Side-chain swaps in an antibody Fv against an SmpA/OmlA lipoprotein

The target was the lipoprotein SmpA/OmlA domain-containing protein from Alteromonadales.

Target sequence: MKKGIFAIALSLTTLFGCATSTYSVGTDFPIEKASEIQKGKTTASELSQIFGEPYSKSVISQNEEKWLYFYSAGTAKAQSYIVTMDVKTTGNQKTLDILLKNGVVANYTITQNNNPSSMQVN

Starting Fv, numbered sequentially along each chain: VH: QVQLVESGGGLVQPGGSLRLSCAASGFTLSKVEISWVRQAPGKGLEWVSAIRRLLGSPYYADSVKGRFTISRDNSKNTLYLQMNSLRAEDTAVYYCARLAGADDGDGELHVWGQGTLVTVSS VL: QSALTQPASVSGSPGQSITISCTGTSSNIGAGDFVSWYQQHPGKAPKLMIYGVSNRASGVSNRFSGSKSGNTASLTISGLQAGDEADYYCSSDDLATVKDVFGTGTKVEIK

Computed backbone of the complex, before any changes:
């Protein structure tokens, strides 16, 4: 009997899919408080109490250190279509880079990025 | 208009106490560091105390440490200096001031009050 | 806490240039660009003239200029005028004590 055609038509309607994953690197920190840092005044102890332990410390010289606070997090969403797959990522990255002289902030730099991207796989 | 107004000065005996007030208008006191600076009659300027922005931690000149206490009331936008165990050498005009720093931008944010006289005399 | 060292007085004639020195240490003037200069007329509060070593405060004449070399900062007043007769103080942060420090003050006299 001639019943196979009906089953083929239903299978084409179910090829859509979606997946999400998350990532993070570093430890989150309150970057909004960086505007309260005072060059020539704020100490390493104050930085640690507010921002926690830095992501890295580098000794520059006998009395100079660089501290880096870093956090990056995002999501990746993949959506499949019949002949292609779109991958979209969203990300947020924040960086607070600090130069310490004799345990006191001499200078600092704030960087904050939002780097969405998309990709199509054939 | 950015303004600082001191009050609470007067004549006091050695060993006595006074509380100075510094009322701020035109800006939020908690977002900046305001210092107490004093000037003895016919003498130069001497930094006395401030509250740090980052942790709100008070700090003091060695000459007043243990006798003076700086505090801030954010609801009144007012800085205080509690002066205990006063000595003749504490006789001075007391100013509150936003002192200029490397990252203050232009000098329009710099402000001094008119001062309040404290006389410590028996 | 040590004051920054300034000459007690400097004098000049109208129209001349004068320079006020301010000597500190490698922990204050020598550590960074923290130097400020204040002008004070008798009976008045100090007024900011220069900040960050060489930046003029808003409304300050370009006759005032600041610089530093090593542990010594300088304030130069060119085209000296009667209104420049006042006391002048330098100041800096000090990274060793984590406190502000003022200079001893310089009286500028017009002759």
């Amino acid at each position: 009997m001639k019943k196979g055609i009906f089953a083929i038509a239903l299978s084409l309607t179910t090829l859509f899919g979606c997946a999400t994953s998350t990532y993070s690197v570093g430890t989150d920190f309150p970057i909004e408080k960086a505007s309260e840092i005072q060059k020539g005044k704020t100490t390493a102890s104050e930085l640690s109490q507010i921002f926690g332990e830095p992501y890295s410390k580098s000794v520059i010289s006998q009395n100079e250190e660089k501290w880096l606070y870093f956090y990056s997090a995002g999501t990746a969403k993949a959506q499949s279509y019949i002949v292609t797959m779109d991958v979209k990522t969203t990300g947020n990255q924040k960086t607070l880079d600090i130069l310490l002289k004799n345990g006191v902030v001499a200078n600092y730099t704030i960087t904050q990025n939002n780097n969405p991207s998309s990709m199509q796989v054939n | 208009q950015v303004q600082l107004v001191e009050s609470g000065g007067g004549l006091v005996q050695p060993g006595g106490s006074l509380r100075l007030s510094c009322a701020a208008s035109g800006f939020t006191l908690s977002k900046v560091e305001i210092s107490w600076v004093r000037q003895a009659p016919g003498k130069g300027l001497e930094w006395v105390s401030a509250i740090r922005r980052l942790l709100g931690s008070p700090y003091y000149a060695d000459s007043v440490k243990g006798r003076f206490t700086i505090s801030r009331d954010n609801s009144k936008n007012t800085l205080y200096l509690q002066m205990n165990s006063l000595r003749a050498e504490d006789t001075a005009v007391y100013y509150c001031a936003r002192l200029a720093g490397a990252d203050d931008g232009d000098g329009e944010l710099h402000v001094w009050g008119q001062g309040t006289l404290v006389t410590v005399s028996s | 806490q040590s004051a920054l060292t300034q000459p007690a007085s400097v004098s000049g004639s109208p129209g001349q240039s004068i320079t006020i020195s301010c000597t500190g240490t490698s922990s204050n003037i020598g550590a960074g660009d923290f130097v400020s200069w204040y002008q004070q007329h008798p009976g008045k509060a100090p007024k900011l003239m220069i900040y960050g070593v060489s930046n003029r405060a808003s409304g300050v004449s370009n006759r005032f200029s600041g610089s530093k070399s090593g542990n010594t900062a300088s304030l130069t007043i060119s085209g000296l005028q009667a209104g420049d007769e006042a006391d002048y103080y330098c100041s800096s942060d000090d990274l060793a004590t984590v406190k502000d420090v003022f200079g001893t003050g310089t009286k500028v006299e017009i002759k």

All structures and binding outcomes reported here were computed rather than measured.

Round 1. The first swaps were heavy-chain Ser30Arg/Leu54Thr. Ser30, in CDR-H1, had no lasting contact, while Leu54, in CDR-H2, lay against target Glu36, Glu46 and Ile50. Under these swaps, predicted affinity went up, and the variant became the working design. Thr54 hydrogen-bonded to target Thr42, Gln38 and the Glu36 backbone, and packed against Thr42 and Glu46. Arg30 formed no stable contact. A small hydroxyl-bearing residue probably suited this polar site, although the swaps were not tested separately.

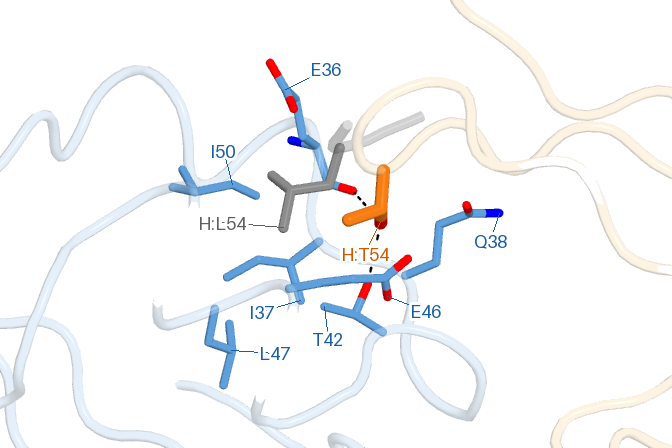
Heavy-chain Leu54Thr near target Glu36, Gln38, Thr42 and Glu46, with the old side chain gray, the new one orange and target residues blue. Each close-up shows one of several predicted models, with close polar atoms joined by dashes; the description keeps to bonds found in a majority of the models.

Round 2. Light-chain Asp93Asn altered a CDR-L3 residue that, in the working design, only grazed the target loop at Lys39, Gly40 and Lys41. In terms of predicted binding, the swap was an improvement, and it was kept. Asn93 rested on Gly40 and hydrogen-bonded to its backbone. An amide can donate a hydrogen bond to a backbone carbonyl where a carboxylate cannot, which may explain the gain.

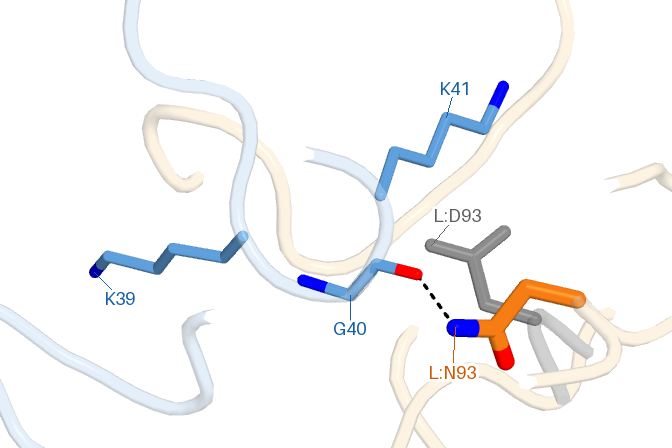
Light-chain Asp93Asn beside target Lys39, Gly40 and Lys41.

Round 3. Heavy-chain Leu55Met was combined with light-chain Val98Ile. Leu55 had packed against target Glu46, Gln49 and Ile50, with a backbone hydrogen bond to Glu36, and Val98 had touched Lys41 and Thr43. The mutant was classified as affinity-reducing in the prediction and was dropped. Met55 lost Gln49 and Glu36, Ile98 exchanged Thr43 for Val104, and heavy-chain Thr54 gave up its main-chain hydrogen bonds. A poorer seating of CDR-H2 was plausible, but either swap could have been responsible.

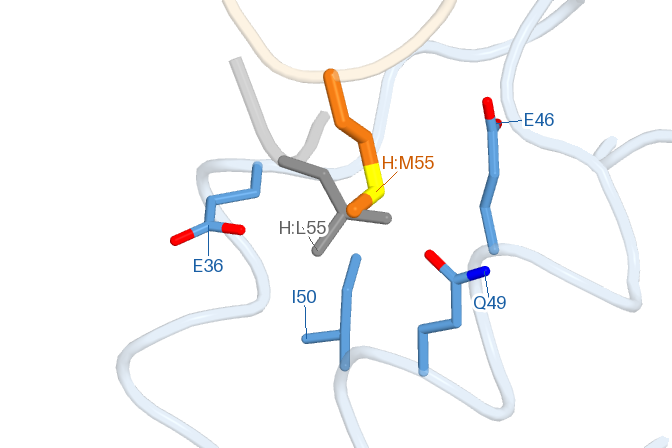
Heavy-chain Leu55Met with target Glu36, Glu46, Gln49 and Ile50.

Round 4. Heavy-chain Arg53Gln/Thr54Leu/Asp103Pro came next. Arg53 had hydrogen-bonded to the backbone of target Ser35 and Ile37, Thr54 held its bonds to Glu36, Gln38 and Thr42, and Asp103, in CDR-H3, skimmed Ile37 to Lys39. With these swaps, the modelled binder appeared to bind less tightly, and the working design stood. Gln53 lacked the bonds to Ser35 and Ile37, Leu54 offered only packing, and Pro103 had no persistent contact. The lost hydrogen bonds were a likely cause, though no single swap could be blamed.

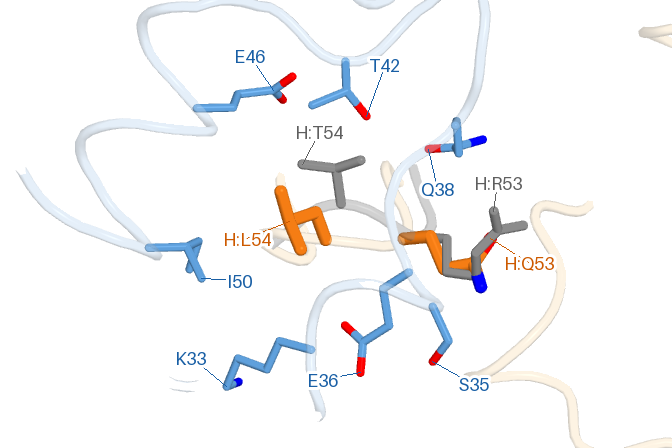
Heavy-chain Arg53Gln/Thr54Leu near target Ser35, Glu36, Gln38, Thr42 and Glu46.

Round 5. Heavy-chain Leu55Ile/Ser57Val changed two CDR-H2 residues. Leu55 sat on the target helix bearing Glu46, Gln49 and Ile50, and Ser57 brushed Glu46. Under this pair, predicted affinity went down sharply, and it was discarded. Ile55 no longer reached Gln49 or Glu36, Val57 made no stable contact, and heavy-chain Arg53 and Thr54 both lost hydrogen bonds. Two side chains branched close to the backbone may have distorted the loop.

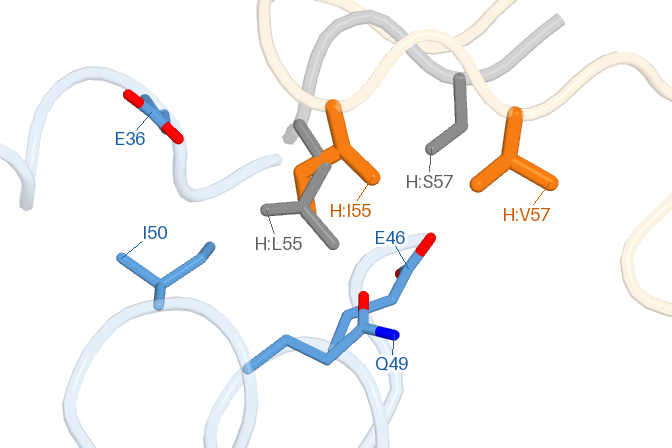
Heavy-chain Leu55Ile/Ser57Val with target Glu36, Glu46, Gln49 and Ile50.

Round 6. Heavy-chain Arg53Lys kept the positive charge of a residue that hydrogen-bonded to target Ser35, Ile37 and Gln38. In terms of predicted binding, it was a step backward and was not adopted. Lys53 retained the Ser35 bond and the packing against Glu36 and Gln38, but lost the other bonds, as did the adjacent Thr54 with Glu36 and Gln38. Charge alone seemed insufficient. Arginine's broad guanidinium group can bridge several backbone carbonyls, which lysine and glutamine do less readily.

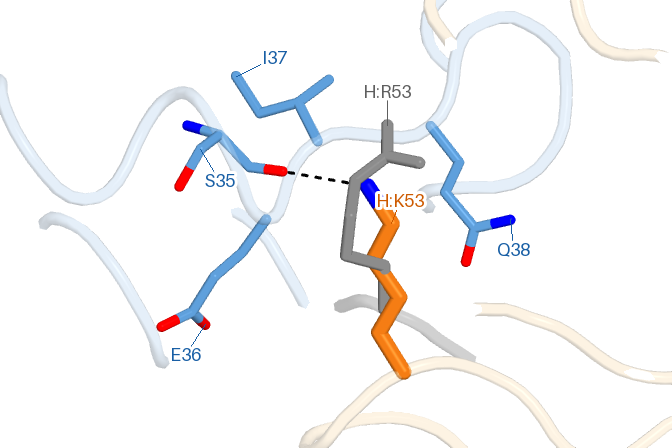
Heavy-chain Arg53Lys beside target Ser35 to Gln38.

Round 7. The swaps were heavy-chain Glu33Asn/Asp103Pro. Glu33, in CDR-H1, had formed a salt bridge with target Lys41 and a hydrogen bond with Gln38, whereas Asp103 lay at the fringe of the interface. The prediction classed this mutant as strongly affinity-reducing, and it was set aside. No reliable binding pose emerged, so new contacts could not be assigned. Removing Lys41's acidic partner was a plausible cause, but proline might also have disturbed CDR-H3.

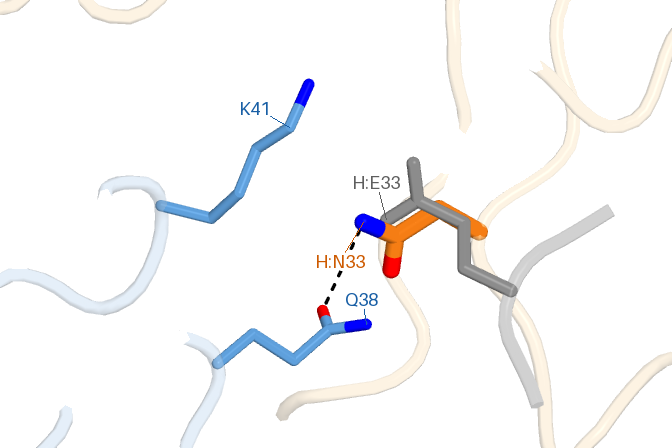
Heavy-chain Glu33Asn with target Gln38 and Lys41.

Round 8. Light-chain Leu95Tyr replaced a CDR-L3 residue that touched target Gly40 and Val104. With this swap, the binder was predicted to bind more tightly, and it entered the working design. Tyr95 kept both contacts and extended to Lys101 and Ala106 on the target's strands. Hydrogen bonds also appeared from light-chain Ala31 to Lys101 and from heavy-chain Ser57 to Glu46. The larger ring probably covered more of this partly nonpolar patch.

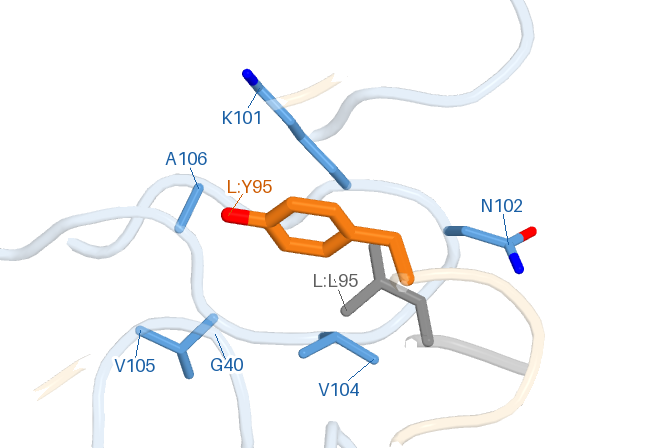
Light-chain Leu95Tyr among target Gly40, Lys101, Val104 and Ala106.

Round 9. Heavy-chain Leu55Ser put a small polar residue where leucine contacted target Glu46, Gln49 and Ile50. Under this swap, computed affinity fell, so Leu55 stayed. Ser55 gained a hydrogen bond to Glu46 but left Gln49 and Ile50, while heavy-chain Glu33, Arg53 and Thr54 each lost a bond to Gln38. The new bond apparently did not replace leucine's fit across the helix, which methionine and isoleucine had also failed to reproduce.

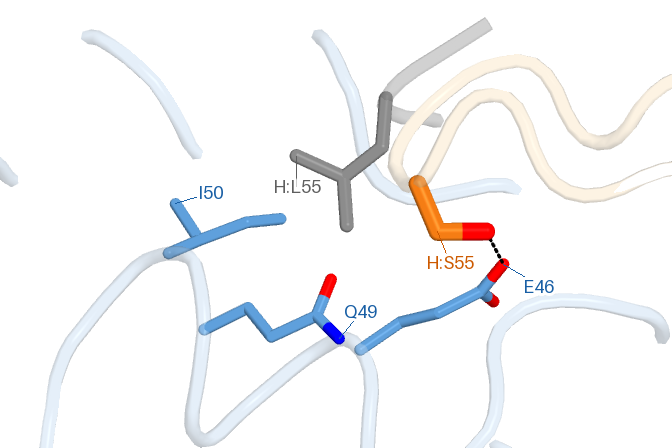
Heavy-chain Leu55Ser beside target Glu46, Gln49 and Ile50.

Round 10. Heavy-chain Glu33Trp introduced an aromatic residue at the position that paired with target Lys41 and Gln38. In terms of predicted binding, this was a large step backward, and it was rejected. Trp33 lay against both residues but made neither the salt bridge nor the hydrogen bond, and CDR-H2 lost its bonds to Gln38. Together with round 7, this suggested that the site needed a carboxylate more than added surface.

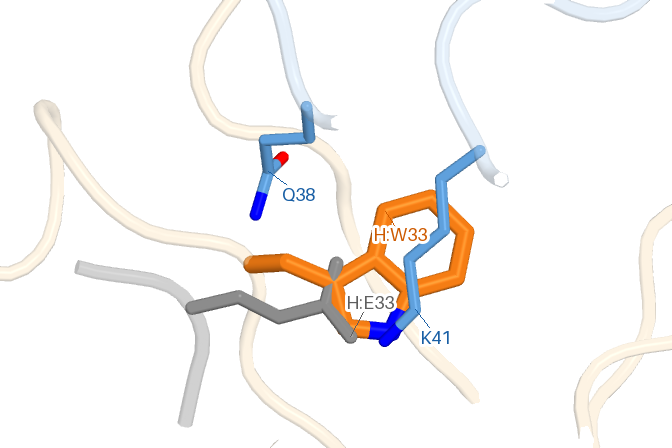
Heavy-chain Glu33Trp with target Gln38 and Lys41.

Round 11. Heavy-chain Thr54Tyr/Leu55Arg was combined with light-chain Tyr95Gln. Thr54 had bonded to target Glu36, Gln38 and Thr42, Leu55 had rested on the Glu46 helix, and Tyr95 had covered the patch around Val104. The mutant was classified as strongly affinity-reducing by the calculation and was not carried forward. It gave no trustworthy pose. Crowding at CDR-H2 and loss of the light-chain ring could both have contributed, but the effects could not be separated.

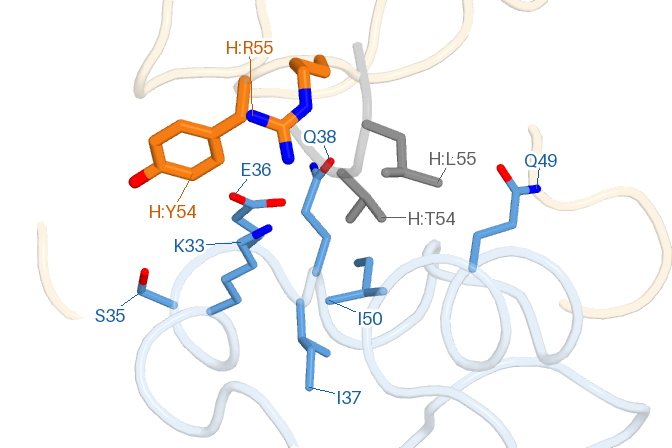
Heavy-chain Thr54Tyr/Leu55Arg, laid onto the earlier design's pose, near target Glu36, Gln38, Gln49 and Ile50.

Round 12. Heavy-chain Arg52Tyr/Ala102Ser/Gly105Asp spanned CDR-H2 and CDR-H3. Arg52 by then made only glancing contact with target Gln38, Lys41 and Glu46, Ala102 touched Lys39, and Gly105 had no regular partner. With these swaps, the modelled binder appeared to bind more tightly, and all three joined the working design. Tyr52 packed against Lys41, Asp105 formed a salt bridge with Lys39, and Ser102 only grazed the loop. Removing a positive charge and adding a negative one probably suited the two lysines, though the individual contributions were unresolved.

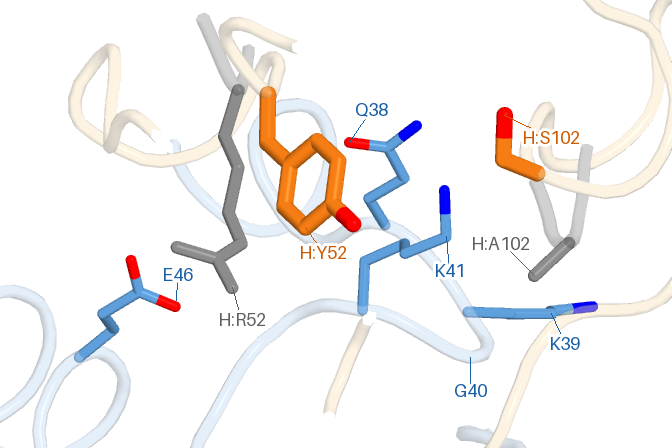
Heavy-chain Arg52Tyr/Ala102Ser near target Gln38, Lys39, Lys41 and Glu46.

Round 13. Heavy-chain Thr54Asn exchanged one small polar residue for another. Thr54 had hydrogen-bonded to target Thr42 and the Glu36 backbone and packed against Glu46. Under this swap, predicted affinity dropped steeply, and Thr54 was retained. Asn54 merely touched Glu36, while heavy-chain Arg53 lost its bond to Gln38 and Leu55 its contact with Gln49. The site seemed to require threonine's compact shape and hydroxyl placement, not just polarity.

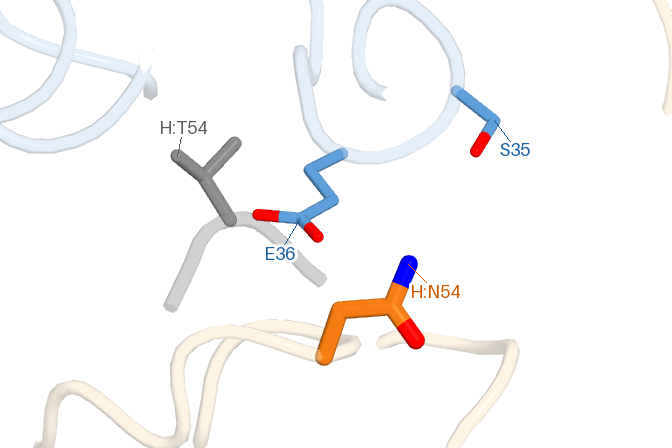
Heavy-chain Thr54Asn near target Ser35 and Glu36, with the old binder laid onto the new pose.

Round 14. Heavy-chain Tyr52Phe removed the hydroxyl from the ring lying against target Lys41. In terms of predicted binding, it was a major setback, and the working design was unchanged. Phe52 still packed against Lys41, and no other contact changed. The hydroxyl apparently mattered, but the contacts did not show why.

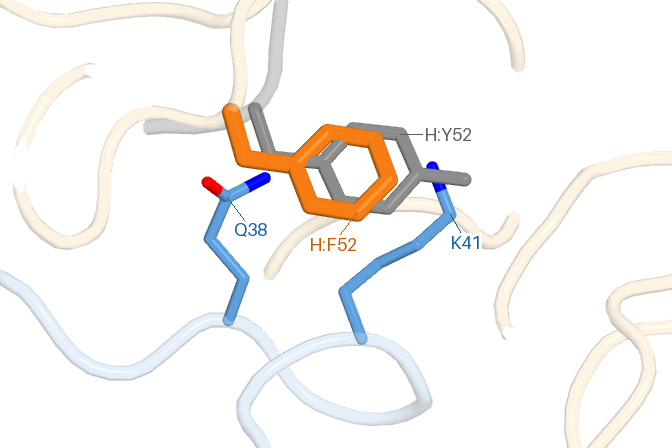
Heavy-chain Tyr52Phe with target Gln38 and Lys41.

Round 15. Heavy-chain Ser102Asp placed an acid where serine lightly touched target Gln38, Lys39 and Lys41. The mutant was classified as roughly affinity-neutral in the prediction, so Ser102 remained. Asp102 packed against Gln38 and Lys39 and hydrogen-bonded to the Lys39 backbone, but formed no salt bridge. The cost of partly burying a charge may have offset these contacts.

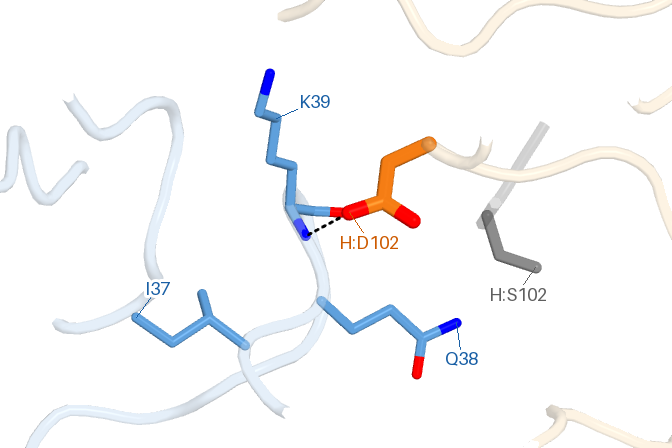
Heavy-chain Ser102Asp near target Ile37, Gln38 and Lys39, with the old binder laid onto the new pose.

The best design overall was that of round 12, carrying heavy-chain Ser30Arg/Arg52Tyr/Leu54Thr/Ala102Ser/Gly105Asp and light-chain Asp93Asn/Leu95Tyr. Its predicted binding was far better than that of the starting Fv, and its interface was modelled with confidence.

Final sequence: VH: QVQLVESGGGLVQPGGSLRLSCAASGFTLRKVEISWVRQAPGKGLEWVSAIYRTLGSPYYADSVKGRFTISRDNSKNTLYLQMNSLRAEDTAVYYCARLAGSDDDDGELHVWGQGTLVTVSS VL: QSALTQPASVSGSPGQSITISCTGTSSNIGAGDFVSWYQQHPGKAPKLMIYGVSNRASGVSNRFSGSKSGNTASLTISGLQAGDEADYYCSSNDYATVKDVFGTGTKVEIK

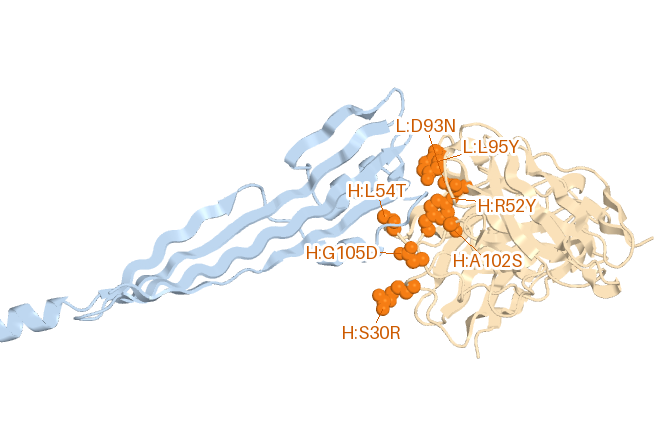
The final complex, with the target pale blue, the binder pale orange and side chains that differ from the start as orange spheres.

The predictions favored a binder that met the target's Ser35 to Thr43 segment with well-placed polar groups. Acids faced its lysines, with heavy-chain Glu33 and light-chain Asp100 at Lys41 and heavy-chain Asp105 at Lys39. Heavy-chain Arg53 and Thr54 and light-chain Asn93 hydrogen-bonded to its backbone, and heavy-chain Tyr52 lay against Lys41. On either side, heavy-chain Leu55 fitted the helix at Glu46, Gln49 and Ile50, and light-chain Tyr95 covered Lys101, Val104 and Ala106.

In the heavy chain, the predictions disfavored removing the acid at 33, shrinking Leu55 to serine, and even the conservative swaps Tyr52Phe, Arg53Lys and Thr54Asn. An extra acid at 102 brought no predicted benefit.